# A nanobody at the helical face of a Pantoea HPt domain

The target is an HPt domain-containing protein from Pantoea, possibly one domain of it: MMDRQFEDTMMALMVTTLTEDLAKMKRLSLPDDNIRIADLVHRMTGSLRIAHQTRLAQACLHFEAQCRHGTTKTAVPDVMYKALQQRLEHYLLRLRHAITLADVTEEND

The starting nanobody (VHH) is: QVQLQESGGGLVQAGDSLRLSCAASGRISSNAIMGWFRQAPGKEREFVAASFSDNLYGDSVKGRFTISRNNAKNTVYLQMNSLKPEDTAVYYCVADDPDLDSGTFGDLLFAYWGQGTQVTVSS

Computed backbone of the complex, before any changes:
Amino acid sequence: MMDRQFEDTMMALMVTTLTEDLAKMKRLSLPDDNIRIADLVHRMTGSLRIAHQTRLAQACLHFEAQCRHGTTKTAVPDVMYKALQQRLEHYLLRLRHAITLADVTEEND
Amino acid sequence: QVQLQESGGGLVQAGDSLRLSCAASGRISSNAIMGWFRQAPGKEREFVAASFSDNLYGDSVKGRFTISRNNAKNTVYLQMNSLKPEDTAVYYCVADDPDLDSGTFGDLLFAYWGQGTQVTVSS
């Protein structure tokens, strides 16, 4: 019960944080916002590691490096930034579904 | 491991259509991202298309190329219409599966790359 309640609270916090971060991502674009995007993705990497999303965290870390080291000729294409956003949105949907299932289970206990 | 096998490349005339296929061997989940990159001689790899919840296209191919996917066959397709000489490239099938944790990073967000299939568009 204690571990379940902690996990539900952490999932709810992740949903809130990721929703806000995705909203920020949508207002930025490559190549002009490469440093702002890199900083945002850096913070998200930490949260994703805590949530045990190893592959998504590693993708964010790799994407951050490309943003910081790119030039105008080697900049990460904006379509790849949009692809990363969709992967994060997919994870957000999975989190929301998991919270819904947890709430139903607690109500039936 | 996932292995990707492209097919359908070849030599065509400008204005022609061509359909590429890519089959994944092994188990790949329905949550996997599958798509296509291309590389023309002397140029960097360029994003072509990816099949997500929404399909994504590179700017140079929007309106001409269509990506589709058959999850039952673990196969992604690229329908290429109105081909131009500028579309001449090696086309690589790519995949990344968020449900598989291999610990590997792929270039440009994709962990798995096929061997490539040559598409040549003559004027």
């Amino acid at each position: 019960m204690m571990d379940r309640q902690f996990e539900d609270t952490m999932m709810a916090l992740m949903v809130t944080t990721l929703t806000e971060d995705l909203a920020k991502m949508k207002r930025l674009s490559l190549p002009d916002d490469n440093i702002r995007i890199a900083d945002l993705v850096h913070r998200m990497t930490g949260s994703l590691r805590i949530a045990h999303q190893t592959r998504l965290a590693q993708a964010c870390l790799h994407f951050e490096a490309q943003c910081r080291h790119g030039t105008t000729k080697t900049a990460v294409p904006d379509v790849m930034y949009k692809a990363l956003q969709q992967r994060l949105e997919h994870y957000l949907l999975r989190l929301r579904h998991a919270i819904t299932l947890a709430d139903v289970t607690e109500e039936n206990d | 491991q996932v292995q990707l096998q492209e097919s359908g490349g070849g030599l065509v005339q400008a204005g022609d259509s061509l359909r590429l296929s890519c089959a994944a061997s092994g188990r790949i989940s329905s949550n996997a991202i599958m798509g296509w990159f291309r590389q023309a001689p002397g140029k960097e790899r360029e994003f072509v298309a990816a099949s997500f919840s929404d399909n994504l296209y590179g700017d140079s191919v929007k309106g001409r190329f269509t990506i589709s996917r058959n999850n039952a066959k673990n196969t992604v397709y690229l329908q290429m219409n109105s081909l131009k000489p500028e579309d001449t490239a090696v086309y690589y099938c790519v995949a990344d599966d968020p449900d598989l944790d291999s610990g590997t990073f792929g270039d440009l967000l994709f962990a798995y790359w096929g061997q490539g299939t040559q598409v040549t568009v003559s004027s």

Residues are numbered sequentially along each chain, not by an antibody scheme. All structures and effects on binding here come from a computer model, not from experiment.

The site is mostly helical. The target's A59, V79, M80 and A83 offer nonpolar surface, bordered by Q86, H90 and the positively charged R55, R87 and R94. Each round is built on, and compared with, the working design, the best one so far.

## CDR2 and CDR3 along the helices

Round 1 changes S to D at position 53, in CDR2, and predicted binding is reduced. The serine only grazes the target's Q86. The variant cannot be placed reliably, so why a negative charge suits this spot poorly is unclear.

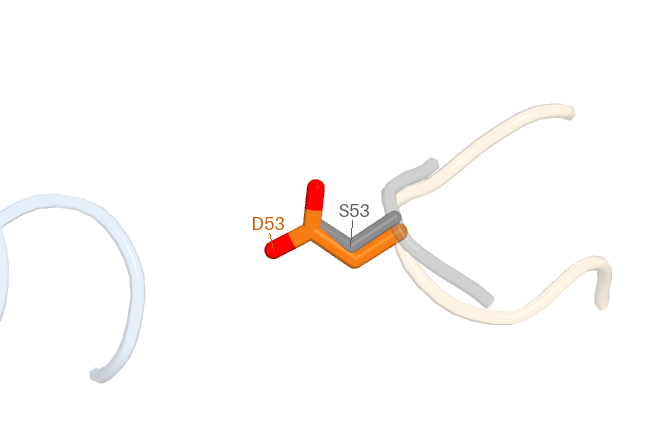
S to D at 53 on the earlier pose, with the old side chain gray, the new one orange and no target residue (blue in these close-ups) near enough to draw. Throughout, dashed lines are the polar contacts of just the one model drawn; the description keeps to bonds found in a majority of the models.

Round 2 mutates Y to F at position 57, leaving predicted binding essentially unchanged. Both rings just brush the target's V79, which the binder's L56 now packs against. The hydroxyl seems dispensable, but the working design keeps its tyrosine.

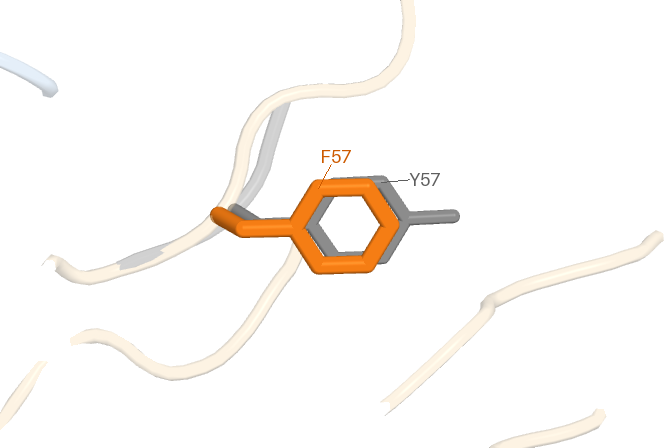
Y to F at 57, with no target residue close enough to draw.

Round 3 combines D to S at position 101 with G to Q at position 103, both in CDR3. Predicted affinity is lower. D101 has no stable partner and G103 skims the target's Q58, so the contacts do not explain the loss, and the variant's placement is uncertain.

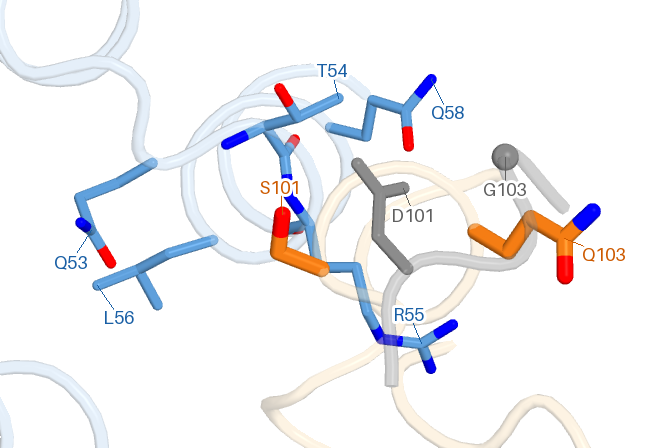
D to S at 101 and G to Q at 103 on the earlier pose, near target Q53, T54, R55 and Q58.

Round 4, F to H at position 52, is predicted to be harmful. This CDR2 phenylalanine lies against the target's A83 and Q86. The variant has no dependable pose, but a smaller, more polar ring probably covers that surface less well.

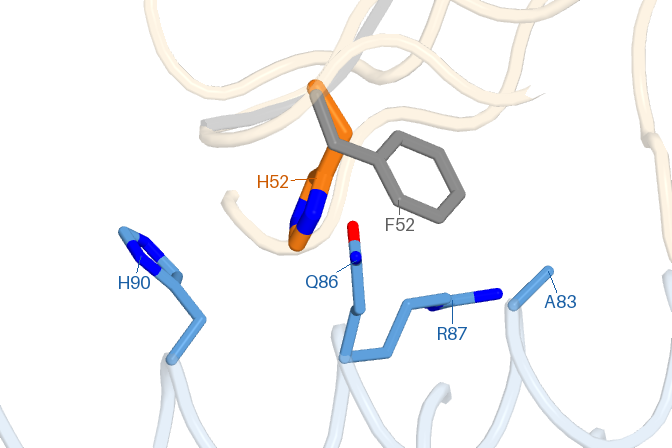
F to H at 52 on the earlier pose, beside target A83, Q86, R87 and H90.

Round 5 pairs T to G at position 104 with L to W at position 109, and scores below the working design. T104 hardly reaches the target's Q58, while L109 nestles among its A59, M80 and L84. Tryptophan may be too bulky there, or glycine may loosen CDR3; the modelled complex is too uncertain to say.

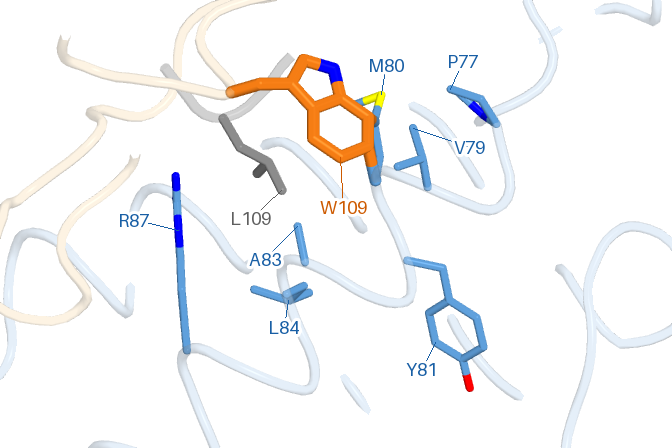
L to W at 109, among target V79, M80, A83, L84 and R87.

Round 6 brings F to W at position 52 and L to A at position 109. Predicted binding is reduced, and no clear docking emerges. The ring over the target's A83 grows while the side chain against its A59, M80 and L84 shrinks, and either could spoil the fit.

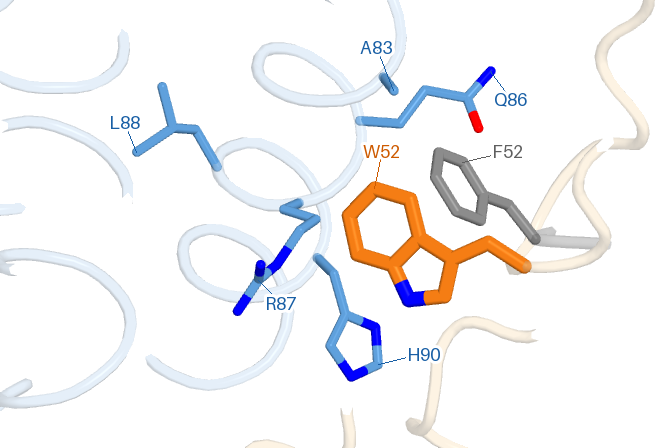
F to W at 52 on the earlier pose, near target A83, Q86, R87 and H90.

## The acidic residues of the loops

In round 7, D to E at position 96 lowers predicted affinity. The aspartate forms salt bridges with the target's R55 and R87. Glutamate keeps the charge yet gives no reliable pose, suggesting that side-chain length matters between these arginines.

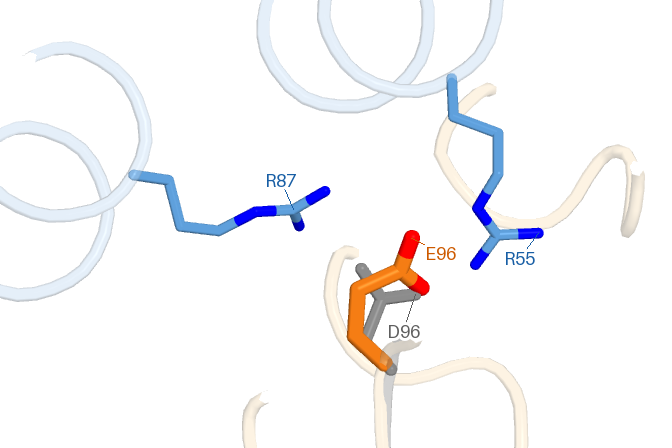
D to E at 96 on the earlier pose, with target R55 and R87.

Round 8 makes D to Y at position 97 and F to T at position 110, a pair predicted to be harmful. D97 makes a backbone hydrogen bond to the target's R55, and F110 has no lasting target contact. Either mutation might reshape CDR3, though the variant's position is unresolved.

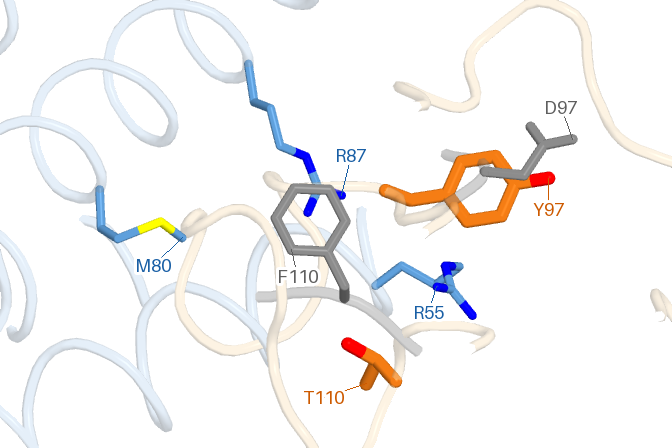
D to Y at 97 and F to T at 110 on the earlier pose, near target R55, M80 and R87.

Round 9 introduces D to Q at position 54, D to E at position 101 and L to D at position 108. The trio scores below the working design and has no convincing pose. D54 and L108 lightly touch the target's Q86 and M80, respectively, while D101 has no fixed partner. A charge beside nonpolar M80 is one plausible cost.

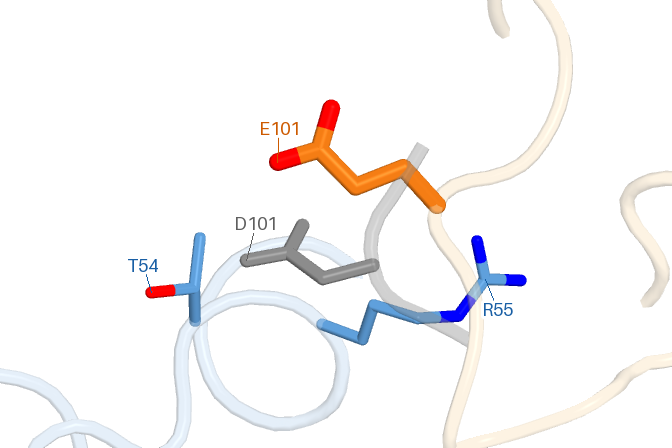
D to E at 101 on the earlier pose, beside target T54 and R55.

## Around the target's H90 and M80

Round 10 tries F to Y at position 52 with L to P at position 109. Predicted affinity is lower, with the binding geometry left uncertain. Tyrosine adds a hydroxyl near the target's A83 and Q86, while proline removes leucine's reach toward A59, M80 and L84 and constrains the backbone. Their effects cannot be separated.

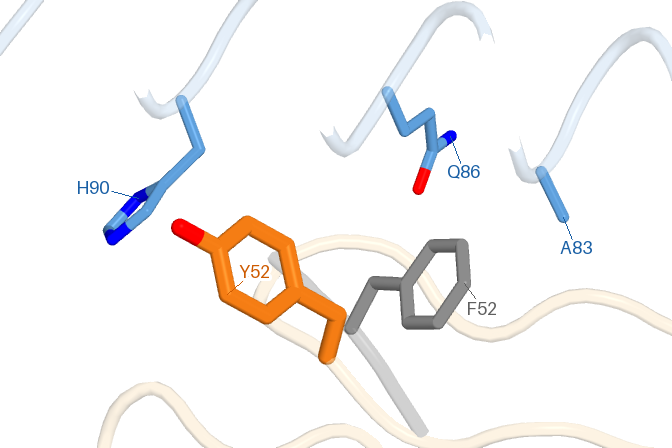
F to Y at 52 on the earlier pose, with target A83, Q86 and H90.

Round 11 makes S to H at position 53, D to P at position 107 and L to F at position 108, and predicted binding is improved. H53 hydrogen-bonds to the target's H90, where serine only grazed Q86. F108 packs on the target's P77 and M80, a nonpolar patch that leucine scarcely reached. P107 gives up a faint contact with the target's H62 but may stiffen the loop.

Elsewhere, the binder's G103 and G106 gain backbone hydrogen bonds to the target's R55 and H62, respectively. Its F52 trades A83 for H90, and its F37 leaves M80. No mutation can be credited alone, and all three enter the working design.

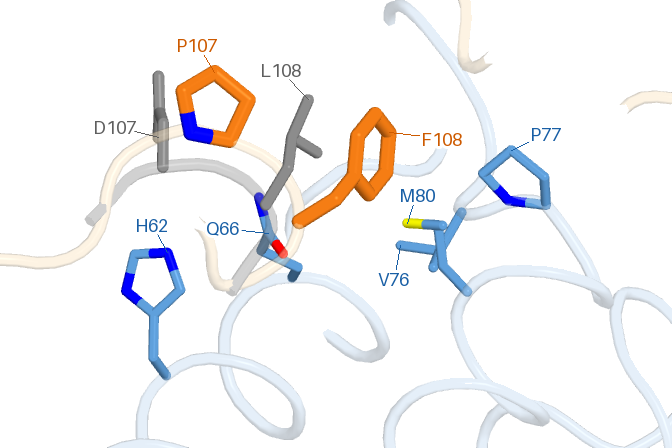
L to F at 108 and D to P at 107, near target H62, P77 and M80.

## CDR3 and the neighboring loops

Round 12 changes F to S at position 105, and predicted affinity is much lower. The ring rests on the target's R55, Q58 and A59. Serine cannot cover that area, which probably matters in this version of the loop, and the model no longer settles on a pose.

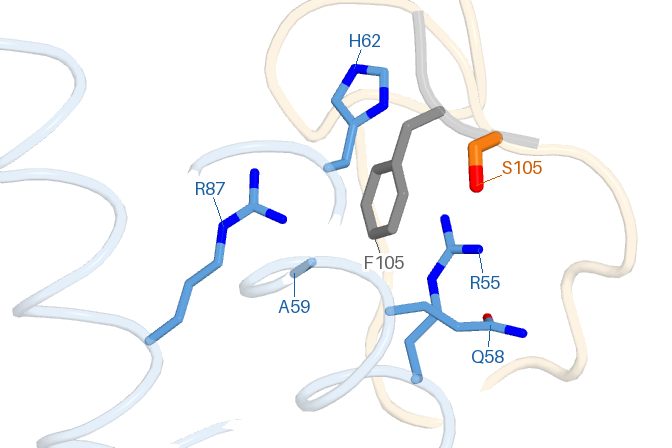
F to S at 105 on the earlier pose, facing target R55, Q58, A59 and H62.

With L to M at position 100, round 13 scores below the working design. Both side chains merely brush the target's R55, but the backbone hydrogen bond from the binder's G106 to the target's H62 disappears. The cost may come indirectly, through loop shape.

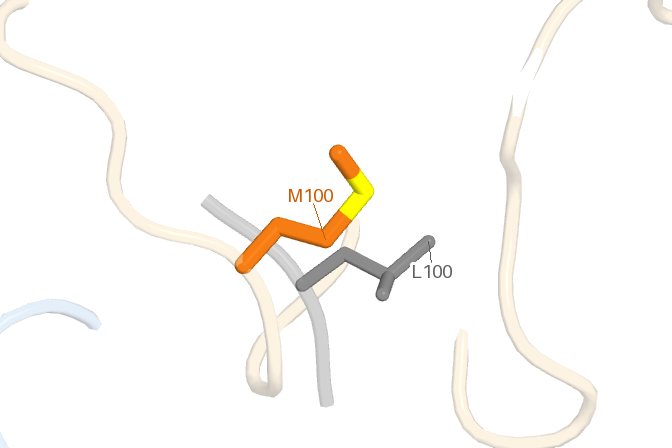
L to M at 100, with no target residue within drawing range.

Round 14 combines N to Y at position 31, in CDR1, with D to K at position 54. Predicted binding is sharply reduced, and docking becomes unreliable. N31 sits against the target's H90, and D54 now has a backbone hydrogen bond to its Q86. Tyrosine may crowd the histidine, or lysine may be repelled by this positive face.

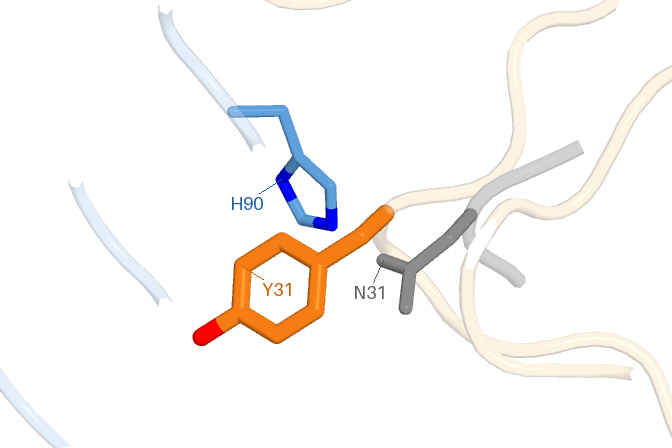
N to Y at 31, beside target H90.

Round 15, I to T at position 33 plus L to Q at position 109, is predicted to be very harmful. I33 leans on the target's R87. L109 by now packs on its A59, H62, L84 and R87, with a backbone hydrogen bond to R87. Both replacements make nonpolar contacts polar, a likely reason that no trustworthy pose remains.

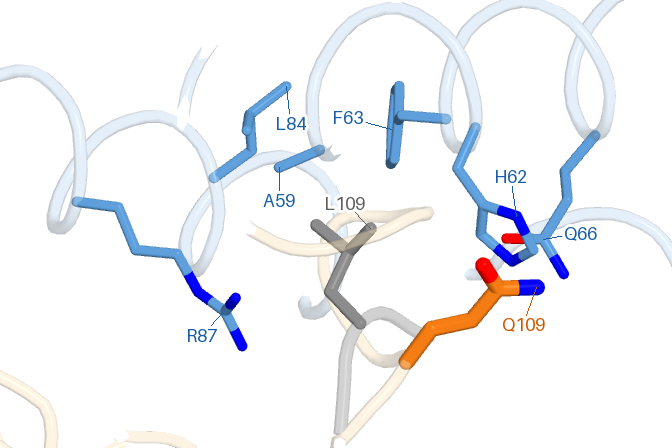
L to Q at 109 on the earlier pose, among target A59, H62, L84 and R87.

In round 16, F to N at position 110 gives far lower predicted affinity and an ill-defined complex. F110 only skims the target's M80 and R87, too little to explain the drop. Its ring may instead support CDR3 from within.

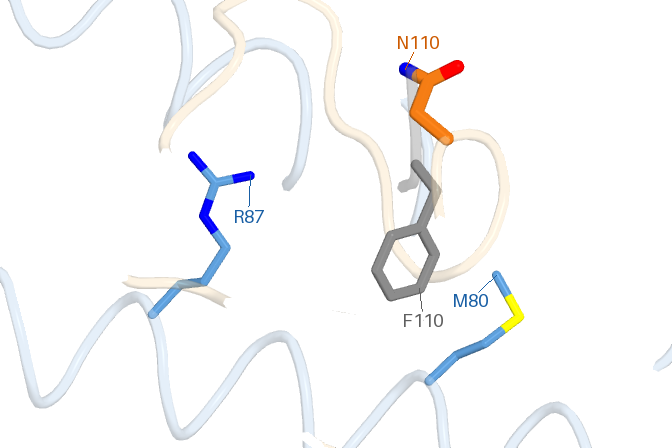
F to N at 110, near target M80 and R87.

Round 17 mutates T to P at position 104 and is predicted to be helpful. Threonine lightly touches the target's R55, proline has no persistent contact, and the binder's F52 loses its packing on the target's R87. The contacts do not explain the gain, though proline may favor a useful loop shape. P104 joins the working design.

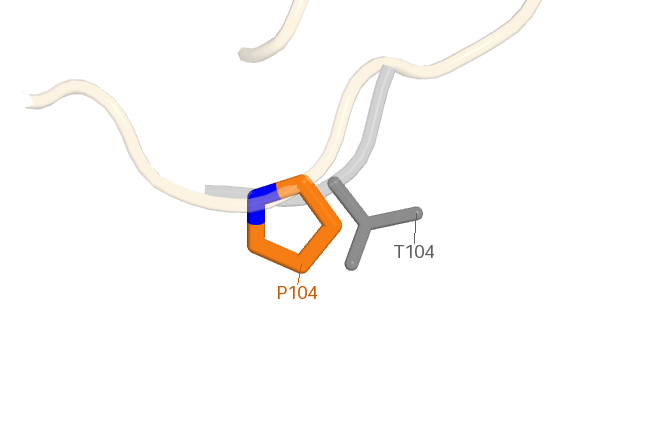
T to P at 104, with no target residue near enough to show.

Round 18 pairs A to T at position 50, in CDR2, with F to S at position 105, and scores far above the working design. Neither residue at 50 holds a target contact. S105 just grazes the target's R55, giving up the ring's packing on R55, Q58 and A59. Meanwhile the binder's D96 packs on R87, its L100 packs on R55, and its D101 hydrogen-bonds to the target's Q53. The binder's L56 leaves V79, and G103 loses its backbone bond to R55.

The same serine is predicted to be very harmful in round 12, but here T50 and P104 accompany it. Either or both may let CDR3 settle differently. Both new mutations are kept.

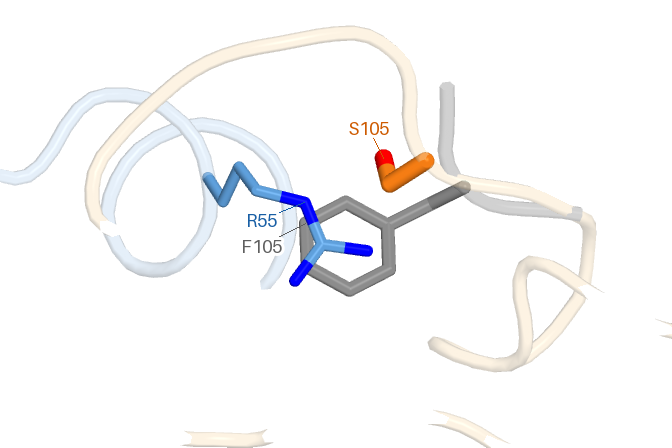
F to S at 105, with the old binder laid onto the new pose beside target R55.

## What this target wants

The round 18 design is the best overall, with a confidently modelled interface and predicted binding far above the start: QVQLQESGGGLVQAGDSLRLSCAASGRISSNAIMGWFRQAPGKEREFVATSFHDNLYGDSVKGRFTISRNNAKNTVYLQMNSLKPEDTAVYYCVADDPDLDSGPSGPFLFAYWGQGTQVTVSS

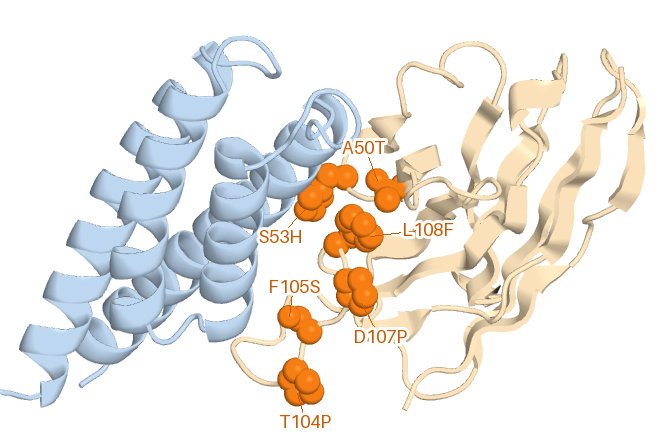
The final complex, with the target pale blue, the binder pale orange and side chains that differ from the start as orange spheres.

The predictions favor acidic CDR3 residues facing the target's arginines. The binder's D96 bridges R55 and R87, where the short aspartate is preferred to glutamate. Its D99 and D101 pair with R94, and D101 also hydrogen-bonds to Q53 and the backbone of T54 and R55.

They also favor nonpolar cover on the helices: the binder's F37, F47 and F108 on M80, L56 on A83, L109 on A59 and R87, and I33 on R87. At the target's H90, the favored design uses F52 for packing and H53 for a hydrogen bond. It also has prolines at 104 and 107, which may shape CDR3.

On these predictions, avoid histidine at 52, aspartate at 53, methionine at 100 and asparagine at 110. Replacing L109 is also disfavored, though only ever tried alongside other mutations. Serine at 105 is favored only together with T50 and P104, so judge such a mutation in the design that will carry it.